# A minibinder on a bacterial molybdenum cofactor carrier

The surface that the binder covered on this bacterial molybdenum cofactor carrier was a patch of helices and loops, with aromatic and glycine residues in the middle and charged side chains around them. The binder was a helical miniprotein of 81 residues. All structures and outcomes described here were computed, and none was tested by experiment.

Target sequence: MPNKLKIVSGGQTGVDRAALDAAIACGFLYGGIIPKGRLSEDGKVPLTYKLTECDHPEYPYRTEQNVIHSDATLIFTYLPMNGGTQFTYECCTKHKKPYLISDLKNPHIEKDILEWIQKIKPQVLNLAGPRESKQPGIYKTSKILLEKIFKKL

Starting binder sequence: QSLKDLQEDMEILLYRYRVAKEAVAQGKGHELSHTPFFVGRPEFDREGEALLREMRRKGLKTAASRRKYEDLKRRYEELMQ

Computed backbone of the complex, before any changes:
Amino acid sequence: MPNKLKIVSGGQTGVDRAALDAAIACGFLYGGIIPKGRLSEDGKVPLTYKLTECDHPEYPYRTEQNVIHSDATLIFTYLPMNGGTQFTYECCTKHKKPYLISDLKNPHIEKDILEWIQKIKPQVLNLAGPRESKQPGIYKTSKILLEKIFKKL
Amino acid sequence: QSLKDLQEDMEILLYRYRVAKEAVAQGKGHELSHTPFFVGRPEFDREGEALLREMRRKGLKTAASRRKYEDLKRRYEELMQ
């Protein structure tokens, strides 16, 4: 019986949304904790995403909660990190949670991520990275990469 | 560089401040990288909260919001020395 991996994110645009859409497209379980009010930069996260709304409207609060309540965190970025992506990394070190920082310019990124996931064997994998407005195009780039990865799991 | 970037940075700064304040209040200040002396400075909390609300509600111009944020950040860094 294959072990079902659950994909979670904070529901934001960019990497967060790409993770949810890639999971749905590839038939993975998905979820994640989102801010009170289903906040994101493009308005309310659509109700079609079955996510957990917490009691706090602050993005950093639910970011930290997604790290705490996952087995590992995969971070997409263009180095160097800053803002909320850097904060996610800091949460991972604070809570001693496994993480991988994946530079989207790395030509071996797909292989490195697959090897890491197969080593860690998470049941709940948290996805993090920039919002779309901070890194235009990152939703599409992340979704394509994640679909390739998920199809090989 | 943008108002959204500044708002994001400010939200993170205030969250870190509130987490540190709660840790000190619970006698857990030793678990922080530094014991932040600023947690006894309620004006920092009020100024940061007010600025964040203004940025969300009124859309403060980037230059004005940047100056206020940079002033708060500088004061935070001075207290962490």

The binder's first helix lay across the patch. Near its beginning, Lys4, Asp5 and Glu8 met a charged cluster on the target made of Glu41, Arg131 and Lys134. In the middle, binder Glu11 rested on target Pro60, Ile12 on target Gly83 and Phe87, and Tyr15 among target Pro60, Tyr61, Glu64 and Phe87. Farther along, binder Arg16 and Arg18 formed salt bridges with target Glu90 and Glu58, respectively.

Each mutant was made from, and compared with, the working design, meaning the best one up to that point.

## 1. Lys4 and Glu8

Changing binder Lys4 to Gln and Glu8 to Gln was predicted to impair binding. Lys4 had formed a salt bridge with target Glu41 and a backbone hydrogen bond with Arg131, whereas Gln4 hydrogen-bonded to target Ser133. Glu8 had lain against target Gly83, hydrogen-bonded to the backbone of Gly84, and paired with Arg131 and Lys134. Gln8 made only a hydrogen bond to Arg131.

Glutamine can form hydrogen bonds but carries no charge, so the missing ion pairs were a likely cause. The starting sequence remained the working design.

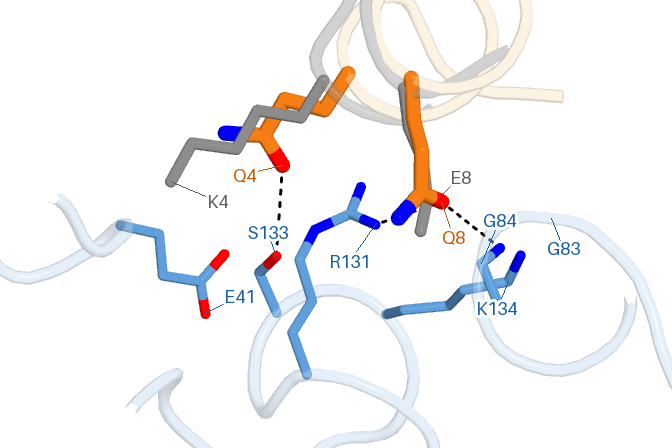
Glu8 to Gln and Lys4 to Gln near target Glu41, Arg131 and Lys134, with old side chains in gray, new ones in orange and target residues in blue. In every panel, a dashed line is a polar contact in that particular model; the discussion ignores those that don't recur across predictions.

## 2. Pro36 and Arg53

The mutant with Pro36 to Leu and Arg53 to Glu was predicted to improve binding. Position 36 lay in a binder loop and position 53 in the third helix, and neither made lasting contact with the target before or after, so the contacts did not explain the gain. Removing a proline frees the backbone and reversing a charge alters the electrostatics of a helix, so an indirect effect was possible. Both changes entered the working design.

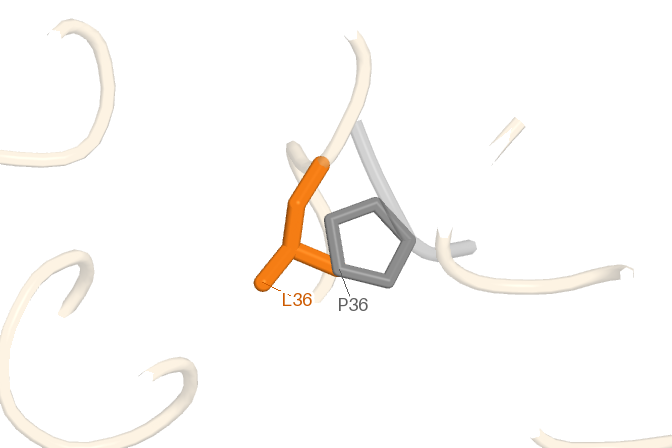
Pro36 to Leu, with no target residue near enough to be drawn.

## 3. Ala20 and Thr35

Ala20 to Thr, together with Thr35 to Ser, was expected to hurt. Neither position, in the binder's first helix and loop respectively, engaged the target consistently in either form. Threonine suits a helix less well than alanine does, but the contacts offered no explanation, and the pair was dropped.

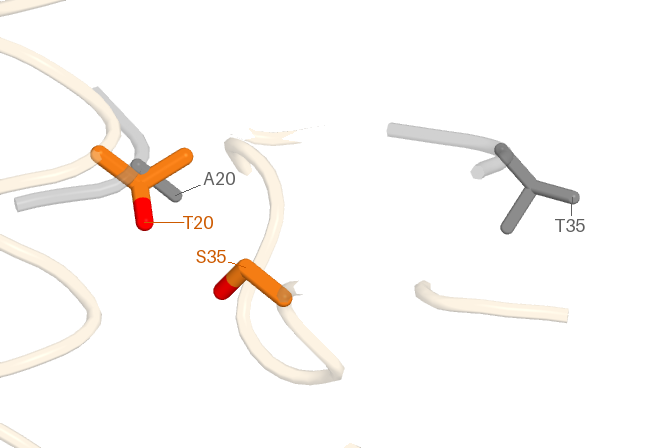
Thr35 to Ser and Ala20 to Thr, with the old binder laid onto the new pose and no target residue in range.

## 4. Lys4 and Asp5

Lys4 to Val and Asp5 to Glu were together predicted to be strongly deleterious. Binder Val4 leaned on target Ser133 and Lys134, giving up the lysine's bonds to Glu41 and Arg131. Asp5 had formed a salt bridge with target Arg131, but the longer Glu5 only grazed Lys134. Elsewhere, binder Glu11 picked up a salt bridge to Arg131 and contact with target Tyr59, while binder Arg16 lost its contact with target Phe87.

The new contacts apparently did not make up for the old, and keeping a negative charge at position 5 had not preserved its pairing. Neither change was kept.

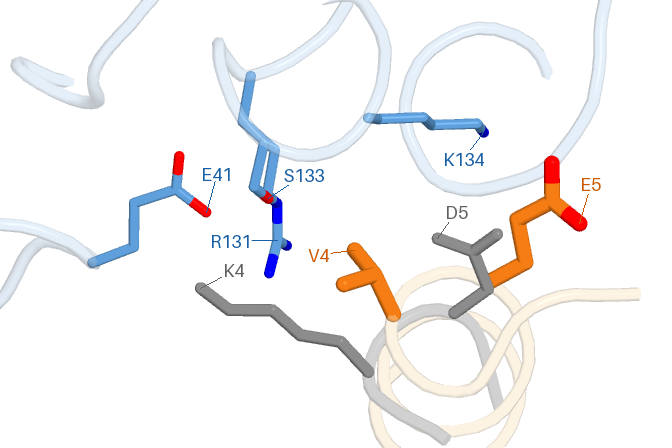
Lys4 to Val and Asp5 to Glu beside target Glu41, Arg131, Ser133 and Lys134.

## 5. Asp5 and Glu8

Replacing two binder acids, Asp5 to Trp and Glu8 to Leu, was predicted to impair binding severely. The mutant could not be placed reliably on the target, so its contacts were unknown. Both carboxylates had paired with target Arg131, and Glu8 also with Lys134. Hydrophobic side chains would probably have left these basic groups without their partners. The working design stayed as it was.

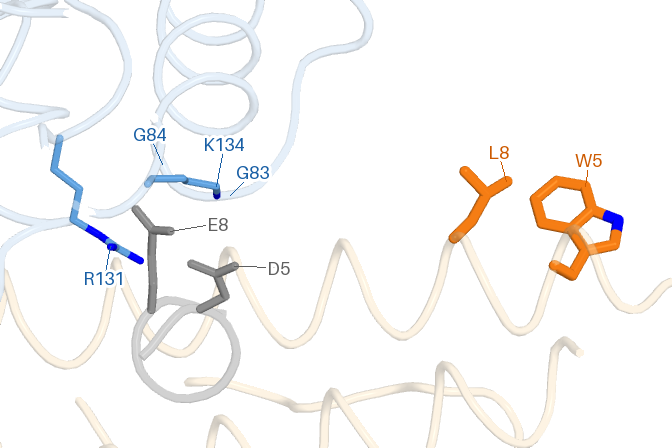
Glu8 to Leu and Asp5 to Trp, laid onto the earlier pose near target Gly83, Gly84, Arg131 and Lys134.

## 6. Lys4 and Glu53

Lys4 to Glu, combined with the reversion of Glu53 to Arg, was expected to hurt a great deal. Binder Glu4 merely brushed target Arg131 and Ser133, and the salt bridge to target Glu41 was gone. An acid in place of the lysine might well have been repelled by that glutamate. Position 53 remained out of contact, but the reversion undid part of an earlier gain and could have shared the blame. The mutant was discarded.

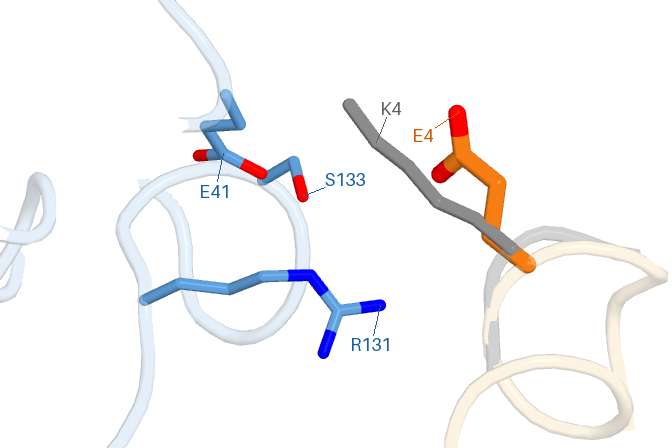
Lys4 to Glu near target Glu41, Arg131 and Ser133.

## 7. Asp5, Glu8, Tyr15 and Val19

A mutant carrying Asp5 to Arg, Glu8 to Leu, Tyr15 to Glu and Val19 to Asp was predicted to be highly deleterious. No dependable binding arrangement emerged. In the earlier pose, binder Arg5 would have faced the like charge of target Arg131, and Leu8 could not have supplied the glutamate's polar bonds. Glu15 would have put an acid beside target Glu64, where the tyrosine had made a hydrogen bond and covered neighboring rings. Val19 had only skimmed target Lys94. With several plausible causes, none could be singled out, and all four changes were dropped.

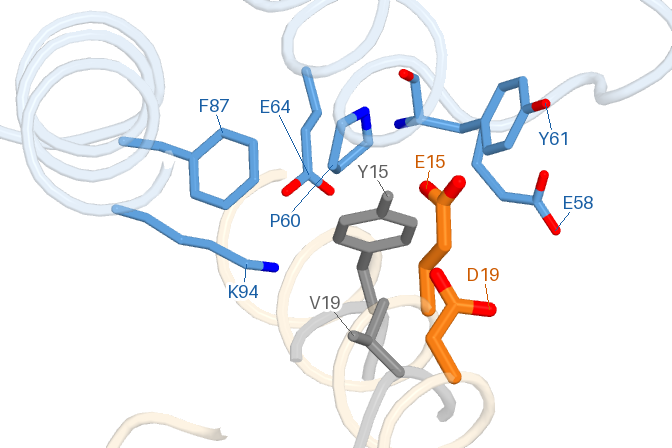
Tyr15 to Glu and Val19 to Asp, laid onto the earlier pose near target Pro60, Tyr61, Glu64, Phe87 and Lys94.

## 8. Lys4, Ile12, Tyr15 and Arg18

Lys4 to Arg, Ile12 to Asp, Tyr15 to Trp and Arg18 to Gly were jointly predicted to impair binding greatly. The binder's position became uncertain. Asp12 would have brought a charge to the nonpolar spot on target Gly83 and Phe87, and Trp15 was bulkier than tyrosine and lacked the hydroxyl suited to target Glu64. Arg18 had been only lightly in touch with target Glu58 in this working design, but glycine tends to destabilize helices. Arg4 kept its positive charge, though its own effect was hidden among the others. Nothing was carried forward.

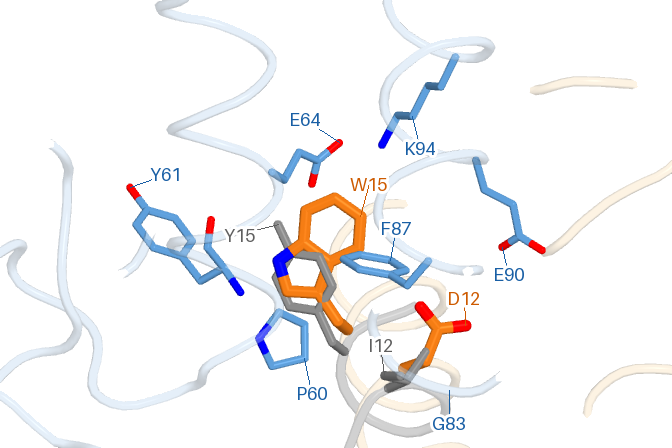
Tyr15 to Trp and Ile12 to Asp, laid onto the earlier pose near target Pro60, Tyr61, Glu64, Gly83 and Phe87.

## 9. Glu8 and Ile12

The pair Glu8 to Arg and Ile12 to Val was expected to hurt badly. The modelled complex was too uncertain to read. Binder Arg8 would have added a positive charge where the glutamate had paired with target Arg131 and Lys134, making repulsion a reasonable explanation. The smaller Val12 might also have covered target Gly83 and Phe87 less fully. The working design was retained.

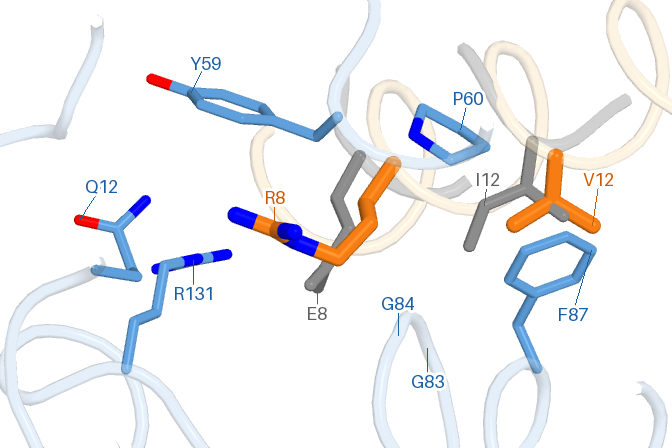
Glu8 to Arg and Ile12 to Val, laid onto the earlier pose near target Gly83, Gly84, Phe87 and Arg131.

## 10. Asp5 and Ile12

Asp5 to Asn with Ile12 to Met was predicted to be very deleterious. Although both changes were chemically mild, the mutant found no convincing position on the target. Asparagine had roughly the shape of binder Asp5 but lacked the charge that paired with target Arg131. Methionine was still hydrophobic, but its flexible, unbranched chain may have fitted target Gly83 and Phe87 less well. Both were rejected.

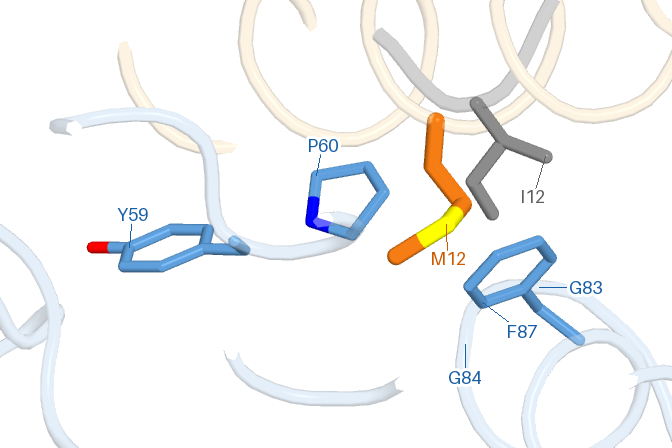
Ile12 to Met near target Pro60, Gly83, Gly84 and Phe87.

## 11. Lys4, Glu11, Tyr15 and Val19

Combining Lys4 to Arg, Glu11 to Arg, Tyr15 to Gln and Val19 to Ile was predicted to impair binding sharply. No trustworthy complex resulted. Binder Glu11 had been at the fringe of target Tyr59 and Pro60, and Val19 at the fringe of Lys94, whereas Lys4 and Tyr15 had been firmly engaged. Loss of the tyrosine was one likely contributor, since glutamine could not reproduce its broad contact with target Pro60, Tyr61 and Phe87. The working design was unchanged.

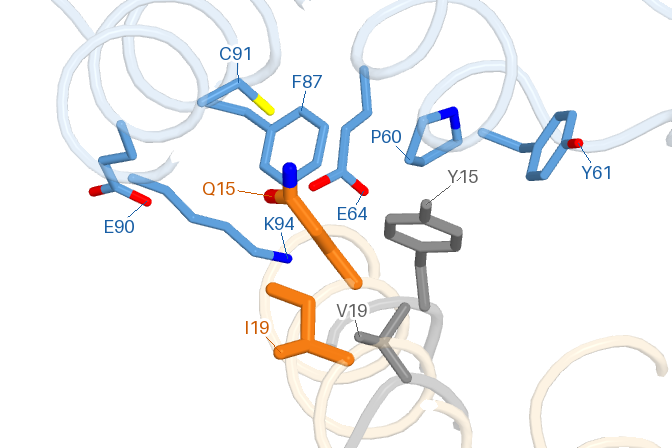
Tyr15 to Gln and Val19 to Ile, laid onto the earlier pose near target Pro60, Tyr61, Glu64, Phe87 and Lys94.

## 12. Glu22, Thr35, Asp45 and Ser65

Glu22 to Arg, Thr35 to Ser, Asp45 to Arg and Ser65 to Glu were together predicted to be strongly beneficial. None of these binder positions, in the first helix, the loop, the third helix and the fourth helix respectively, held a persistent contact with the target before or after. Other residues did alter their contacts. In the binder's loop, Leu36 came to rest on target Glu90 and Phe37 on target Phe87. Binder Glu11 settled against target Pro60, while binder Arg16 lost its contact with Phe87.

The changes may have helped position the loop as a second contact surface, though no single one could be credited. Thr35 to Ser had also been part of the unfavorable third mutant, showing how little a combined result said about one change. All four joined the working design.

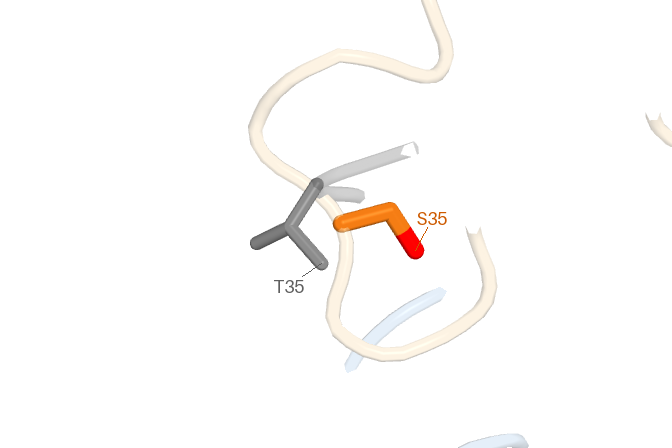
Thr35 to Ser, with the old binder laid onto the new pose and no target residue close enough to show.

## 13. Lys4, Glu8, Tyr15 and Arg16

Lys4 to Thr, Glu8 to Asp, Tyr15 to Val and Arg16 to His were expected to hurt severely. The mutant had no well-defined placement. Each change shortened a binder side chain that had reached the target. Thr4 could not form a salt bridge with target Glu41, and the mostly neutral His16 was a poor partner for target Glu90. Val15 lacked both ring and hydroxyl, and Asp8 may have been too short to link target Gly84, Arg131 and Lys134. The mutant was set aside.

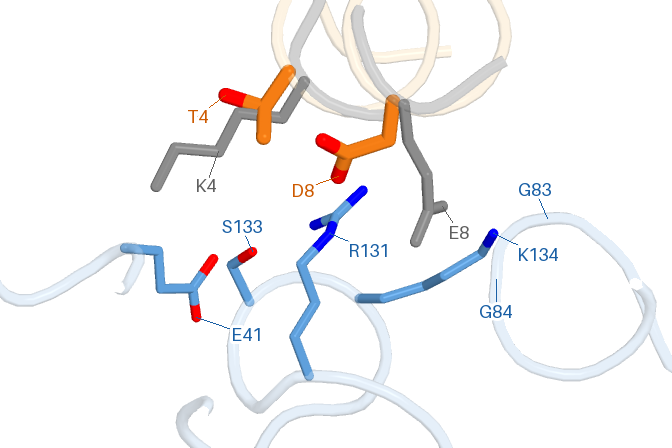
Glu8 to Asp and Lys4 to Thr, laid onto the earlier pose near target Glu41, Gly84, Arg131 and Lys134.

## 14. Ile12 and Arg16

For Ile12 to Val and Arg16 to His, the predicted effect was strongly deleterious. Again the binder could not be located with confidence. These residues, a helical turn apart, had covered target Gly83 and Phe87 and paired with target Glu90, respectively. Looser packing, a lost salt bridge or both could have been responsible. Each change had appeared in an earlier unfavorable mutant, but never alone, and neither was adopted.

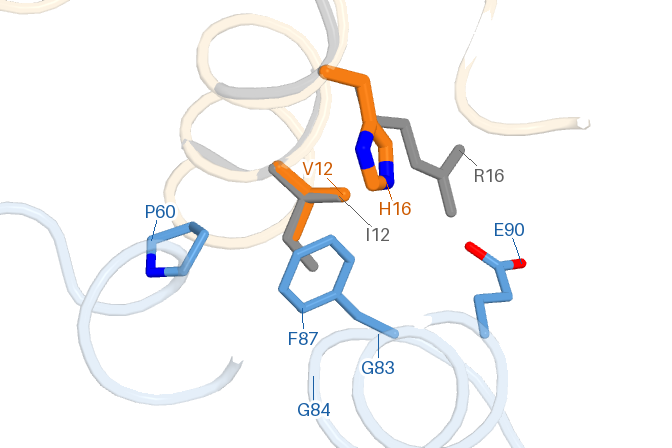
Ile12 to Val and Arg16 to His, laid onto the earlier pose near target Gly83, Phe87 and Glu90.

## 15. Leu36 and Phe37

Leu36 to Ile and Phe37 to Leu were predicted to be about neutral. Binder Ile36 lay against target Glu90, as the leucine had. Phe37 had contacted target Phe87, Cys91 and Lys94, and Leu37 kept Phe87 and Lys94 while trading Cys91 for Glu90. This part of the interface seemed to accept hydrophobic side chains of different shapes. With no clear gain, the working design kept Leu36 and Phe37.

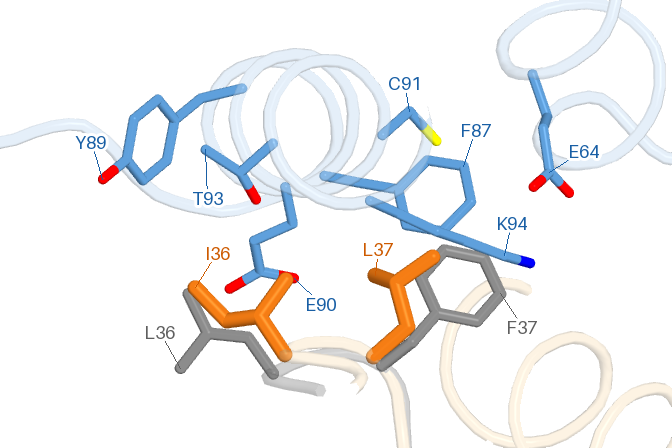
Phe37 to Leu and Leu36 to Ile beside target Phe87, Glu90, Cys91 and Lys94.

## 16. Glu8, Asp9, Tyr15 and Arg18

The set Glu8 to Thr, Asp9 to Thr, Tyr15 to Phe and Arg18 to Gln was predicted to impair binding heavily. Its contacts could not be determined. Binder Thr8 and Gln18 lacked the charges for the salt bridges to target Arg131 and Lys134 and to target Glu58, respectively. Phe15 kept the ring but could not hydrogen-bond to target Glu64, while Asp9 had only grazed target Gly83. The combined loss of polar bonds was a plausible cause, and the changes were not kept.

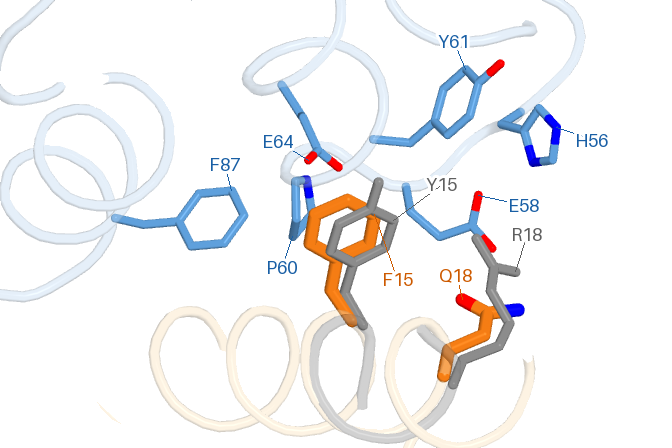
Tyr15 to Phe and Arg18 to Gln, laid onto the earlier pose near target Glu58, Pro60, Tyr61, Glu64 and Phe87.

## The final design

The twelfth mutant was the best overall, with a confidently modelled interface and much better predicted binding than the start. It carried Glu22 to Arg, Thr35 to Ser, Pro36 to Leu, Asp45 to Arg, Arg53 to Glu and Ser65 to Glu.

Final binder sequence: QSLKDLQEDMEILLYRYRVAKRAVAQGKGHELSHSLFFVGRPEFRREGEALLEEMRRKGLKTAAERRKYEDLKRRYEELMQ

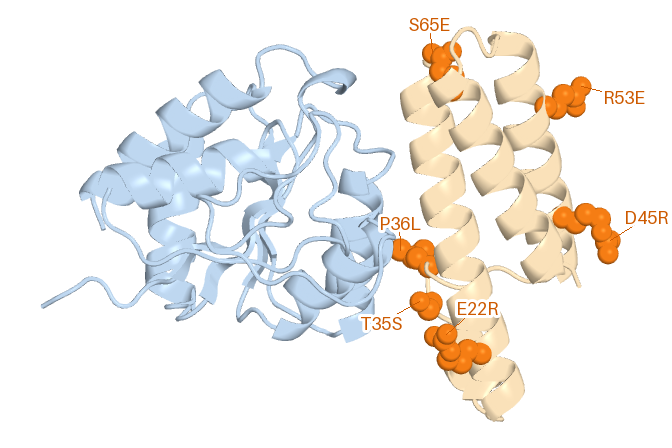
The final complex, with the target in pale blue, the binder in pale orange and side chains differing from the start as orange spheres.

## What the predictions favored

The predictions favored keeping the contact face of the binder's first helix intact. At one end, that meant Lys4 for target Glu41, Asp5 for Arg131, and Glu8 for Arg131, Lys134 and the Gly84 backbone. In the middle, it meant the branched, hydrophobic Ile12 over target Gly83 and Phe87, and Tyr15 with its ring against Pro60, Tyr61 and Phe87 and a hydrogen bond to Glu64. Farther along, Arg16 and Arg18 supplied positive partners for target Glu90 and Glu58. Because changes were always made in groups, the importance of each residue remained an inference.

Removing or reversing these charges, putting a charge at position 12 and replacing Tyr15 all occurred only in mutants predicted to bind worse, as did even conservative swaps on this face. The predicted gains came from positions outside the original contacts, and the best design added hydrophobic loop residues at 36 and 37 against target Phe87, Glu90, Cys91 and Lys94, where the exact side-chain shape appeared to matter less.